# Swapping side chains on a minibinder for Protein Mom

The target was Protein Mom, from the Terrabacteria group.

Target sequence: MIDYHIKQIKFTLAKEYIKNNHYSHGCHNGASPCFGLYDGQNLIGVLMFATPCSEMVRSSIFGEEYKQSVIELHRLHILDGTPKNTESWFISRCLKLLKEIRPHIWAVLTFADQTEGHNGTIYKATNALRLGASTKRTFYLDETGRLRHPRQSGKNISKQEAEKMGWTPVKREGKFRFMWLLPDDKRHKKELNELSKDYIEKHSQK

Starting binder sequence: MRRRLNRRFRYYARRLQKLFKRLFPDSSDGSEFDAALAAVQSSDNPAAYYEQLLQFLDSVIDRFRDSDDDDLRDRLDR

Structure prediction before any mutation:
Amino acid sequence: MIDYHIKQIKFTLAKEYIKNNHYSHGCHNGASPCFGLYDGQNLIGVLMFATPCSEMVRSSIFGEEYKQSVIELHRLHILDGTPKNTESWFISRCLKLLKEIRPHIWAVLTFADQTEGHNGTIYKATNALRLGASTKRTFYLDETGRLRHPRQSGKNISKQEAEKMGWTPVKREGKFRFMWLLPDDKRHKKELNELSKDYIEKHSQK
Amino acid sequence: MRRRLNRRFRYYARRLQKLFKRLFPDSSDGSEFDAALAAVQSSDNPAAYYEQLLQFLDSVIDRFRDSDDDDLRDRLDR
């Protein structure tokens, strides 16, 4: 019998975990809130929420006036060896906790990377809406074998700069978008569906 | 619909007010909190002012949490 529990954790603890365990080894500075999955005293997983990177994305769901009600599930990692469905359970619990501590959040966005073989199965198990994929992008494989995003440390890296560093271009598939609506009640759910219907229709076509 | 959505933000702000008074009943931050709360309650765009109010409350909580105030930790657990 597994007795996991979840705590809200400081950003610095979540950042250190992601640095050491997640394939990207990095996260958005200022991510909040952050949650830890614990097996007894052992931290075995982390989930981080953050403001979406794009203001256009943030304001496209409920409009500019209510953009503050949109947040992103930014990072999720759990150590190997947990039972099947642990990720979906952890996500569901964190969404409930998020709504309790930040009731003004009405939608959570996340993205599944198609090139990593992720099809968003864990998000679908939590009743997320699956939306269409983003456009393909070129990444660069650095000398250590890690994929580098073309926007490194807030700067775009040109093709010429990457070639000077000896980095190899790799074309990556777009990411599927997923969204949860977090209404306060049944009337609010209808209102959020109305506000977001153009966004959902636009992105559901692919 | 906009009127109902804005009413929700005013309700969220009242919840923050109750939390602030429970955590910091005699704090010198009280008048600044009340001013930020009043901005939410009186605005025709309460969502924008609510984010500022929440950021203010978070900063006060972080300041006292860093001070290792055991009484504050007990109140936060409630």
């Amino acid at each position: 019998m597994i007795d996991y529990h979840i705590k809200q954790i400081k950003f610095t603890l979540a950042k250190e975990y992601i640095k050491n365990n997640h394939y990207s080894h990095g996260c958005h500075n200022g991510a909040s809130p952050c949650f830890g999955l614990y097996d007894g005293q052992n931290l075995i997983g982390v989930l981080m929420f953050a403001t979406p990177c794009s203001e256009m994305v943030r304001s496209s769901i409920f409009g500019e006036e209510y953009k503050q009600s949109v947040i992103e599930l930014h990072r999720l990692h759990i150590l190997d060896g947990t039972p099947k469905n642990t990720e979906s359970w952890f996500i569901s619990r964190c969404l409930k906790l998020l709504k309790e501590i930040r009731p003004h959040i009405w939608a959570v966005l996340t993205f599944a990377d198609q090139t990593e073989g992720h099809n968003g199965t864990i998000y679908k198990a939590t009743n997320a809406l699956r939306l269409g994929a983003s456009t393909k992008r070129t990444f660069y494989l650095d000398e250590t074998g890690r994929l580098r995003h073309p926007r490194q440390s807030g700067k775009n890296i040109s093709k010429q700069e990457a070639e000077k560093m000896g980095w190899t271009p790799v074309k990556r598939e777009g990411k599927f978008r997923f969204m949860w609506l977090l209404p306060d009640d049944k009337r609010h759910k209808k209102e959020l569906n109305e506000l977001s219907k153009d966004y959902i229709e636009k992105h559901s076509q692919k | 619909m906009r009127r109902r959505l804005n009413r929700r933000f005013r309700y969220y702000a009242r919840r923050l007010q109750k939390l602030f008074k429970r955590l910091f009943p005699d704090s010198s931050d009280g008048s600044e909190f009340d001013a930020a709360l009043a901005a939410v309650q009186s605005s025709d765009n309460p969502a924008a002012y609510y984010e500022q109010l929440l950021q203010f409350l978070d900063s006060v909580i972080d300041r006292f949490r860093d001070s290792d105030d055991d009484d504050l930790r007990d109140r936060l657990d409630r």

All structures and binding effects described here were predicted by computation, and none was measured.

## Helix 1 and the target's acidic residues

The first step made the swap R8->W in the starting binder, which served as the working design, and the calculation strongly disfavored it. From helix 1, the binder's R8 had formed salt bridges with the target's D184, D185 and E191 while resting against H188. The variant had no reliable pose and was dropped. Tryptophan is bulky and neutral, probably a poor match for three carboxylates.

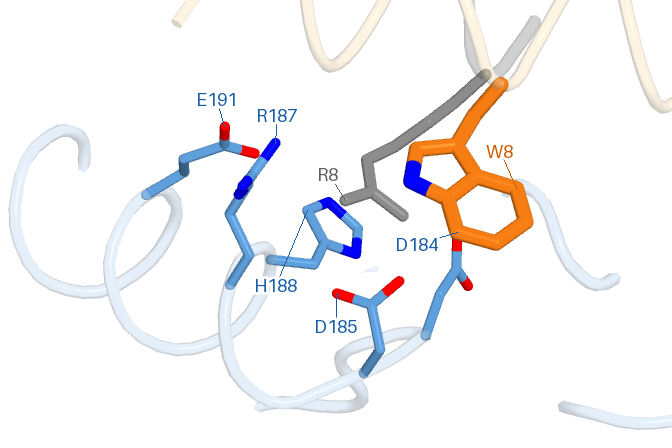
R8->W laid onto the earlier pose, with the old side chain gray, the new one orange and the target's D184, D185 and E191 blue. The close-ups each come from a single predicted structure, whose polar contacts are dashed; the description keeps to bonds found in a majority of the models.

Step 2 combined Y12->A with Y50->F, and the modelled interface deteriorated sharply. The binder's Y12 had hydrogen-bonded to the target's W106, D184 and P103 backbone, and packed against P103, H104 and D184. Y50, on helix 3, had leaned on the target's H104. Alanine removed a whole ring and phenylalanine a hydroxyl, but with no dependable pose and two swaps at once, the cost could not be divided.

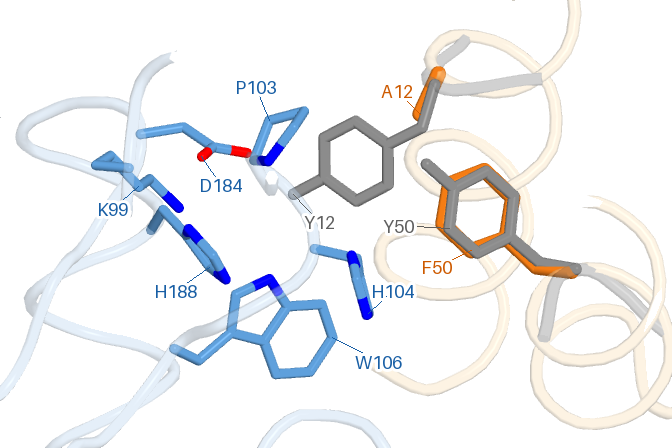
Y12->A and Y50->F laid onto the earlier pose, near the target's P103, H104, W106 and D184.

In step 3, Y12->Q was disfavored by the calculation. Glutamine kept only the packing against the target's P103, a contact that the binder's R15 lost. Although its amide can form hydrogen bonds, it reproduced none of tyrosine's. This suggested that the site needed a rigid ring holding a polar tip in just the right place.

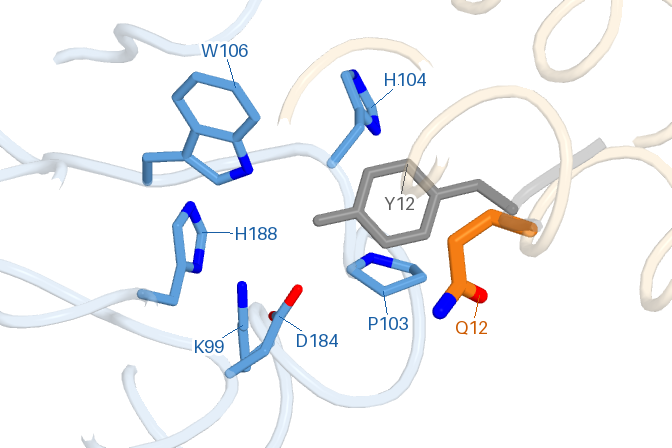
Y12->Q beside the target's P103, H104, W106 and D184.

Step 4 tried R2->M, and the modelled interface deteriorated greatly. Near the start of helix 1, the binder's R2 had lain against the target's E65 and formed a salt bridge with it. The variant could not be placed with confidence. Methionine offers a long chain without a charge, so the lost ion pair was the likely cause.

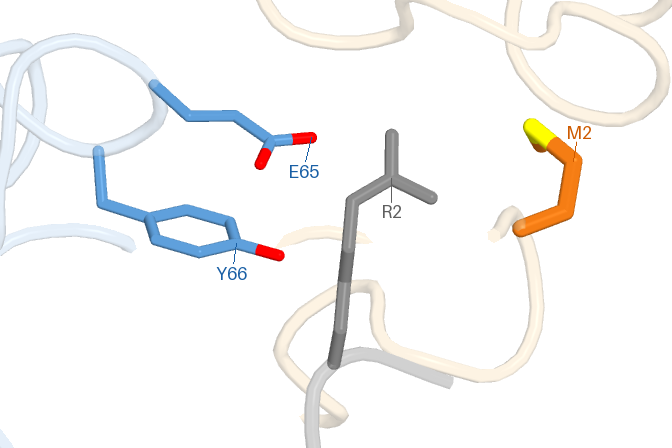
R2->M laid onto the earlier pose, near the target's E65 and Y66.

## The early turns of helix 1 and neighboring helix 3

The swaps in step 5 were L5->E and N45->Y, a pair the calculation disfavored. Like leucine, the glutamate packed against the target's Y66 and W106, but it brought a negative charge close to the target's E191. Binder position 45, in a loop, only grazed the target's E65 before and after. Contacts shifted along helix 1, and the binder's N6 lost its hydrogen bond to Y66. Repulsion was a plausible contributor, though neither swap was isolated.

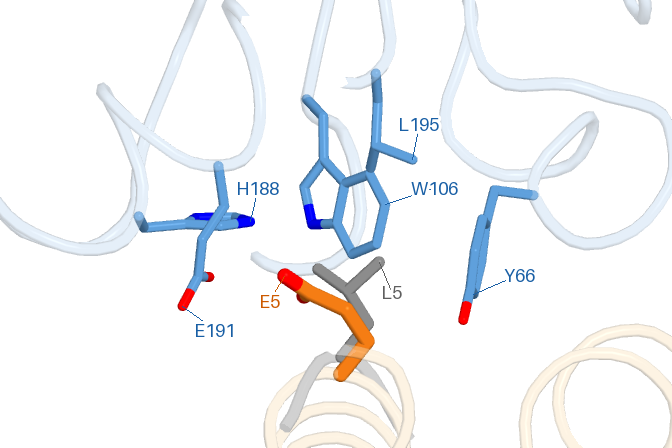
L5->E among the target's Y66, W106 and E191.

With R8->F in step 6, the modelled interface deteriorated. Phenylalanine lay against the target's D184 and H188, but all three of arginine's salt bridges were gone. The binder's R4 picked up one with the target's D185, apparently too little to compensate. Unlike tryptophan, this smaller ring still allowed a pose, yet both results pointed to a need for positive charge.

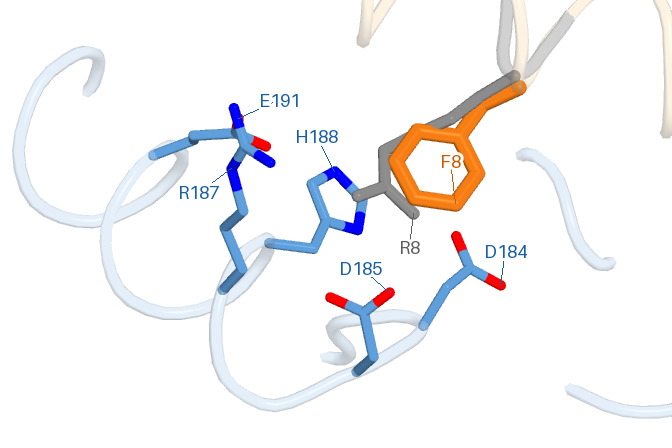
R8->F beside the target's D184, D185, H188 and E191.

Step 7 paired L5->I with E51->N and was disfavored by the calculation. Isoleucine still met the target's Y66 and W106, and the asparagine on helix 3 added a hydrogen bond to the target's Q68, against which glutamate had only packed. Elsewhere, some packing was gained, but the binder's R2, N6 and F9 lost contacts with E65, Y66 and H104, respectively. A local hydrogen bond was therefore no guarantee of a better design.

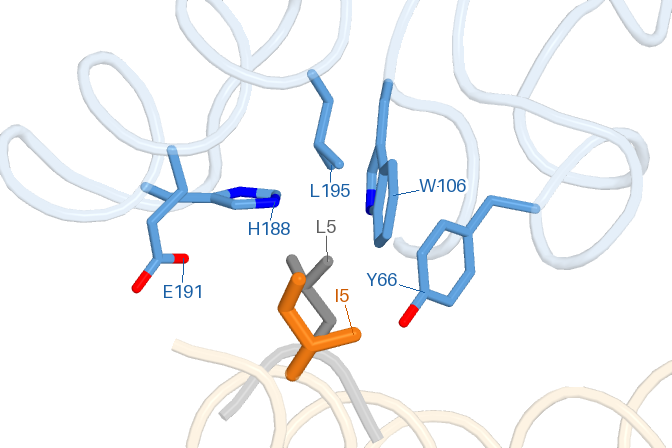
L5->I near the target's Y66, W106 and L195.

Step 8, E51->L, left the modelled interface about as good as before. Leucine did not maintain glutamate's packing against the target's Q68, while the binder's N45 settled against the target's E65. The contact at position 51 seemed dispensable, but the swap offered no advantage and was not kept.

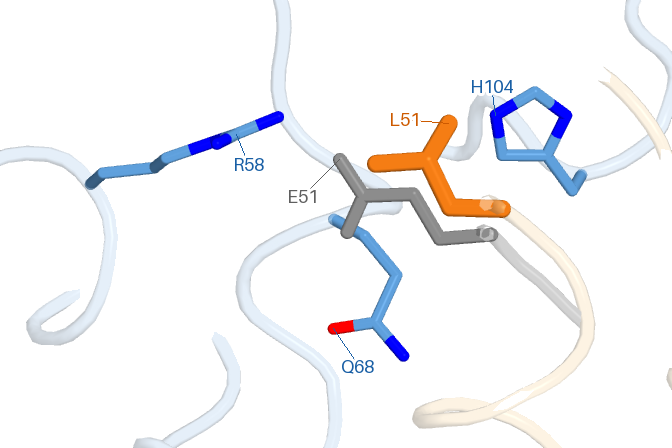
E51->L with the target's R58, Q68 and H104.

N6->L came in step 9, and the calculation strongly disfavored it. The binder's N6 had made a hydrogen bond from helix 1 to the target's Y66, and the variant had no trustworthy pose. Leucine is close to asparagine in size but has no polar group, which suggested that this position depended on hydrogen bonding.

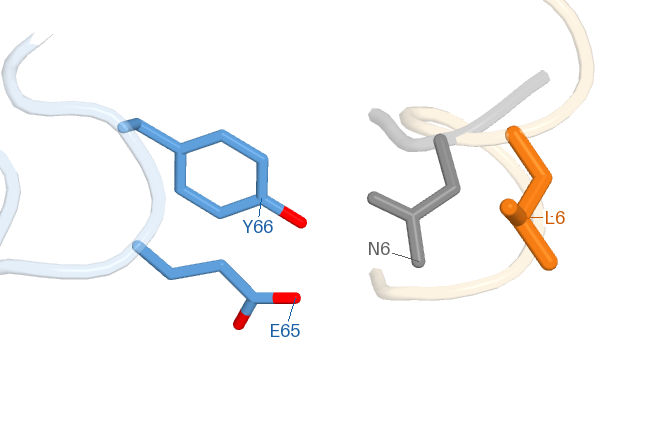
N6->L laid onto the earlier pose, near the target's E65 and Y66.

## The middle of helix 1 and its flanks

In step 10, R8->V and Y12->W went in together, and the modelled interface deteriorated severely. No convincing pose emerged. Valine could not replace arginine's salt bridges, and tryptophan lacked the hydroxyl with which tyrosine had bonded to the target. Both binder residues had contacted the target's D184, and either swap might have been enough to disrupt that site.

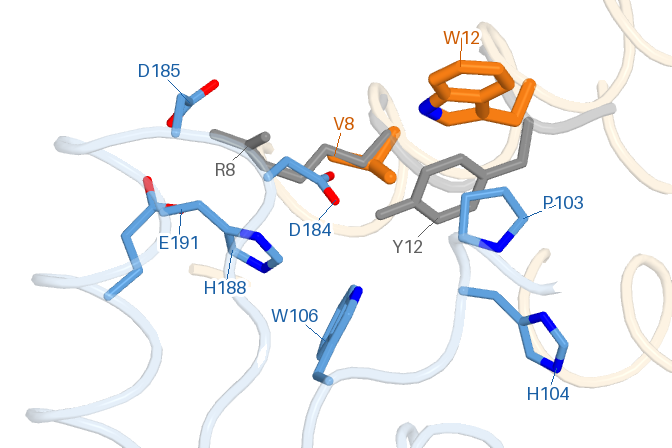
R8->V and Y12->W laid onto the earlier pose, near the target's P103, W106, D184, D185 and E191.

Step 11 tested L5->I alone, and it was disfavored. Isoleucine preserved the packing against the target's Y66 and W106 and also reached E191 and L195, so the contacts did not explain the result. Its branch next to the backbone suits a helix less well than leucine's shape does, which may have mattered. This swap could also have accounted for the decline in step 7.

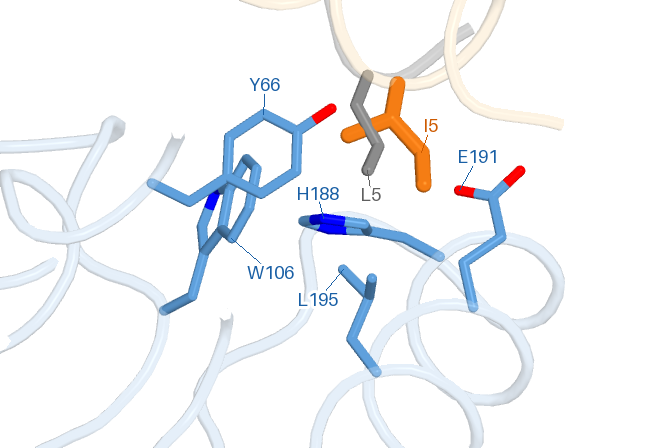
L5->I among the target's Y66, W106, E191 and L195.

After F9->G in step 12, the modelled interface deteriorated markedly. The binder's F9 had sat among three target rings, Y66, H104 and W106, whereas glycine made no lasting contact. On helix 3, the binder's A47 and E51 also lost their packing against Y66 and Q68. Removing the ring probably left a gap in the aromatic cluster, and flexible glycine may have loosened helix 1 as well.

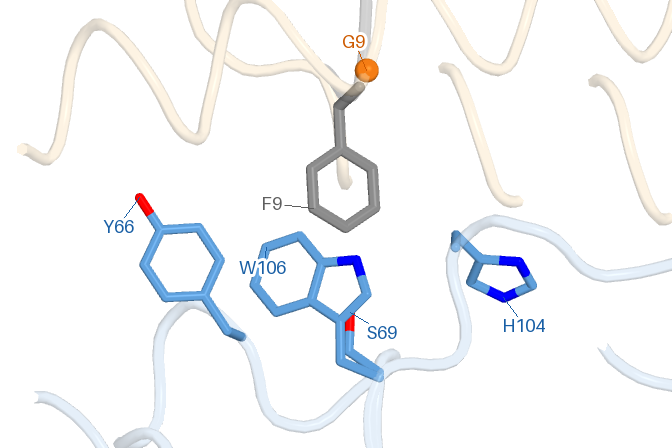
F9->G facing the target's Y66, H104 and W106.

The swap in step 13 was R8->Q, which the calculation heavily disfavored. No pose could be assigned with confidence. Glutamine is polar and fairly long, but it cannot form arginine's salt bridges with the target's D184, D185 and E191. Every replacement tried here had removed the charge, and neither a ring nor an amide appeared able to stand in for it.

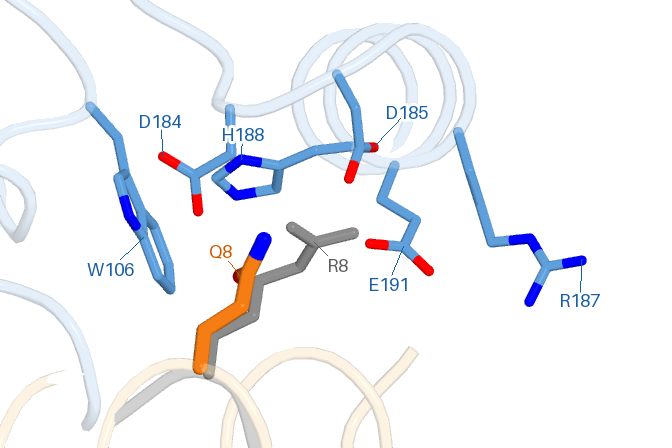
R8->Q laid onto the earlier pose, near the target's D184, D185 and E191.

Step 14 joined R4->E with R15->M, and the calculation was essentially indifferent. The binder's R4 had formed a salt bridge with the target's E191 while lying near the like-charged R187. Glutamate packed against R187 but now faced a like charge in E191, perhaps trading one repulsion for another. Methionine rested on the target's P103 just as R15 had. The pair was not carried forward.

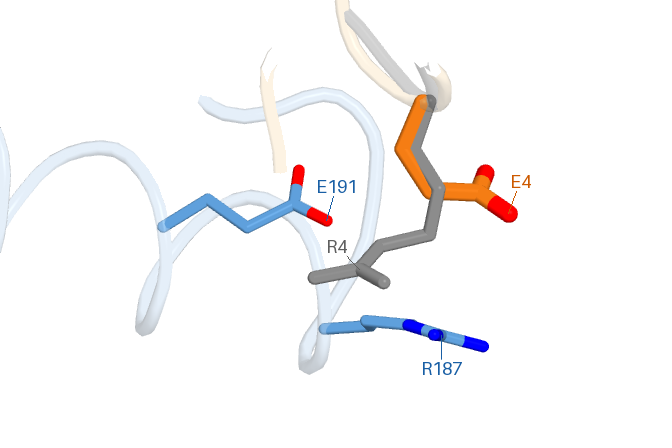
R4->E between the target's R187 and E191.

A48->G, in step 15, made no appreciable difference to the modelled interface. This residue on the binder's helix 3 only brushed the target's Q68, whether it was alanine or glycine. Its methyl group apparently contributed little, and the working design retained alanine.

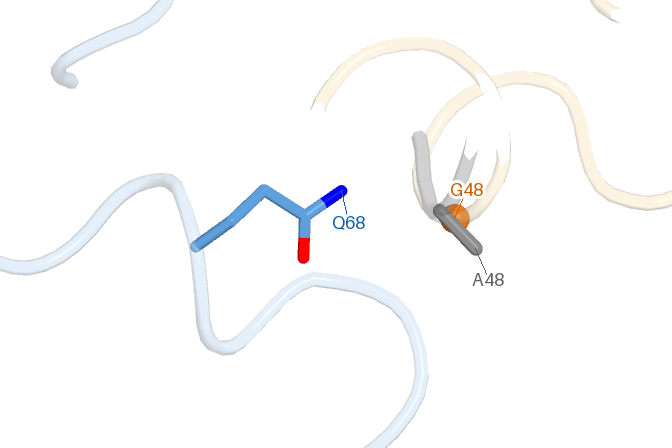
A48->G near the target's Q68.

Step 16 took Y12->W on its own, and the calculation strongly disfavored it. As in step 10, there was no reliable pose, so this swap sufficed for that outcome. Aromatic character alone was evidently not enough. The larger indole probably could not match tyrosine's fit against the target's P103 and H104 or its hydrogen bonds to W106 and D184.

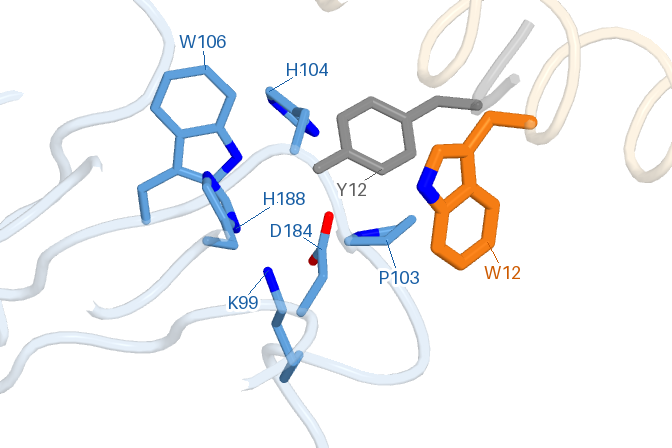
Y12->W laid onto the earlier pose, near the target's P103, H104, W106 and D184.

## Along helix 3

Step 17 combined L54->Q with L57->F, and the modelled interface improved. The binder's L54 had hardly reached the target's H104. Glutamine hydrogen-bonded to H104 and the backbone of I101, and packed against R102 and H104. Phenylalanine just grazed the target's I101, where L57 had made no regular contact. On helix 1, F9, Y12 and L16 gained packing, while M1, A47 and E51 each lost a contact.

An amide suited to these polar groups was the more obvious explanation, but the swaps were never tested separately. Both entered the working design.

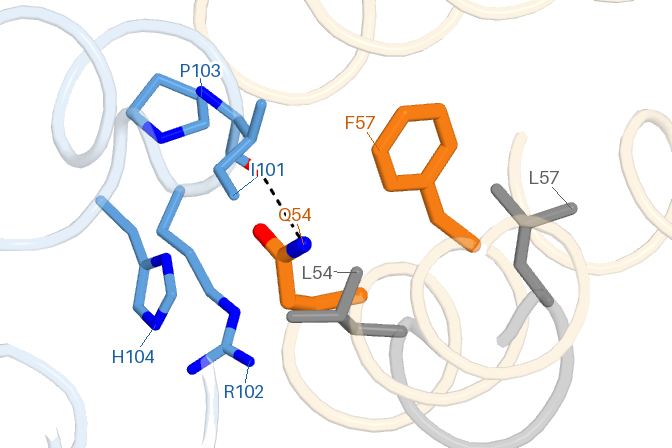
L54->Q and L57->F beside the target's I101, R102 and H104.

In step 18, R65->L was favored over that updated design. The binder's R65 had hydrogen-bonded to the backbone of the target's Q8 and packed against Q8, I9 and K10. Leucine kept only the packing against Q8 and K10, while the binder's E51 returned to the target's Q68. The lost contacts did not explain the gain, but removing a positive charge beside the target's K10 may have helped. The swap was kept.

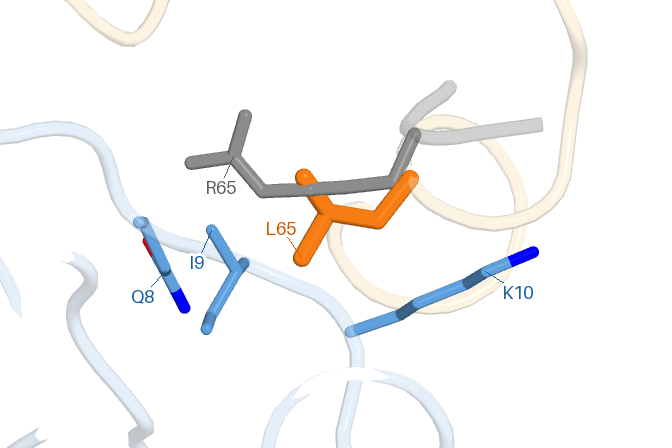
R65->L beside the target's Q8, I9 and K10.

## What the target wants from a binder

The best design carried L54->Q, L57->F and R65->L. It was favored over the starting binder, and its interface was predicted with confidence.

Final binder sequence: MRRRLNRRFRYYARRLQKLFKRLFPDSSDGSEFDAALAAVQSSDNPAAYYEQLQQFFDSVIDRFLDSDDDDLRDRLDR

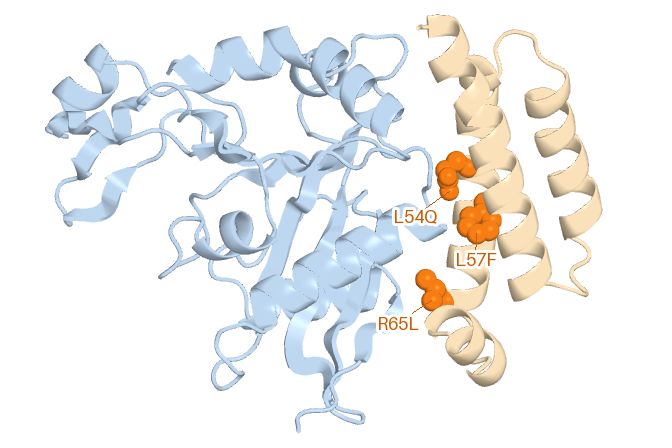
The whole final complex, with the target pale blue, the binder pale orange and the side chains that differ from the start as orange spheres.

The predictions favored leaving the core of helix 1 intact. That meant arginine at binder position 8 for the target's D184, D185 and E191, and arginine at position 2 for the target's E65. The aromatic patch of Y66, H104 and W106 was best served by leucine at position 5, phenylalanine at 9 and a hydrogen-bonding asparagine at 6. Position 12 called for tyrosine, whose ring and hydroxyl linked P103, H104, W106 and D184.

The predicted gains came from helix 3. There the calculation favored glutamine at position 54, facing the target's I101 to H104 stretch, together with phenylalanine at 57, and it preferred nonpolar leucine to arginine at 65, beside the target's K10. Binder positions 48 and 51, and 4 and 15 as a pair, tolerated the swaps that tested them apart from the core, without benefit.

The predictions argued against neutralizing the binder's R2 or R8, making N6 nonpolar, stripping the ring from F9, or replacing L5 or Y12 even with a close relative. They also cautioned against judging by contacts alone, since isoleucine at position 5 touched more of the target and was disfavored, while leucine at 65 touched less and was favored.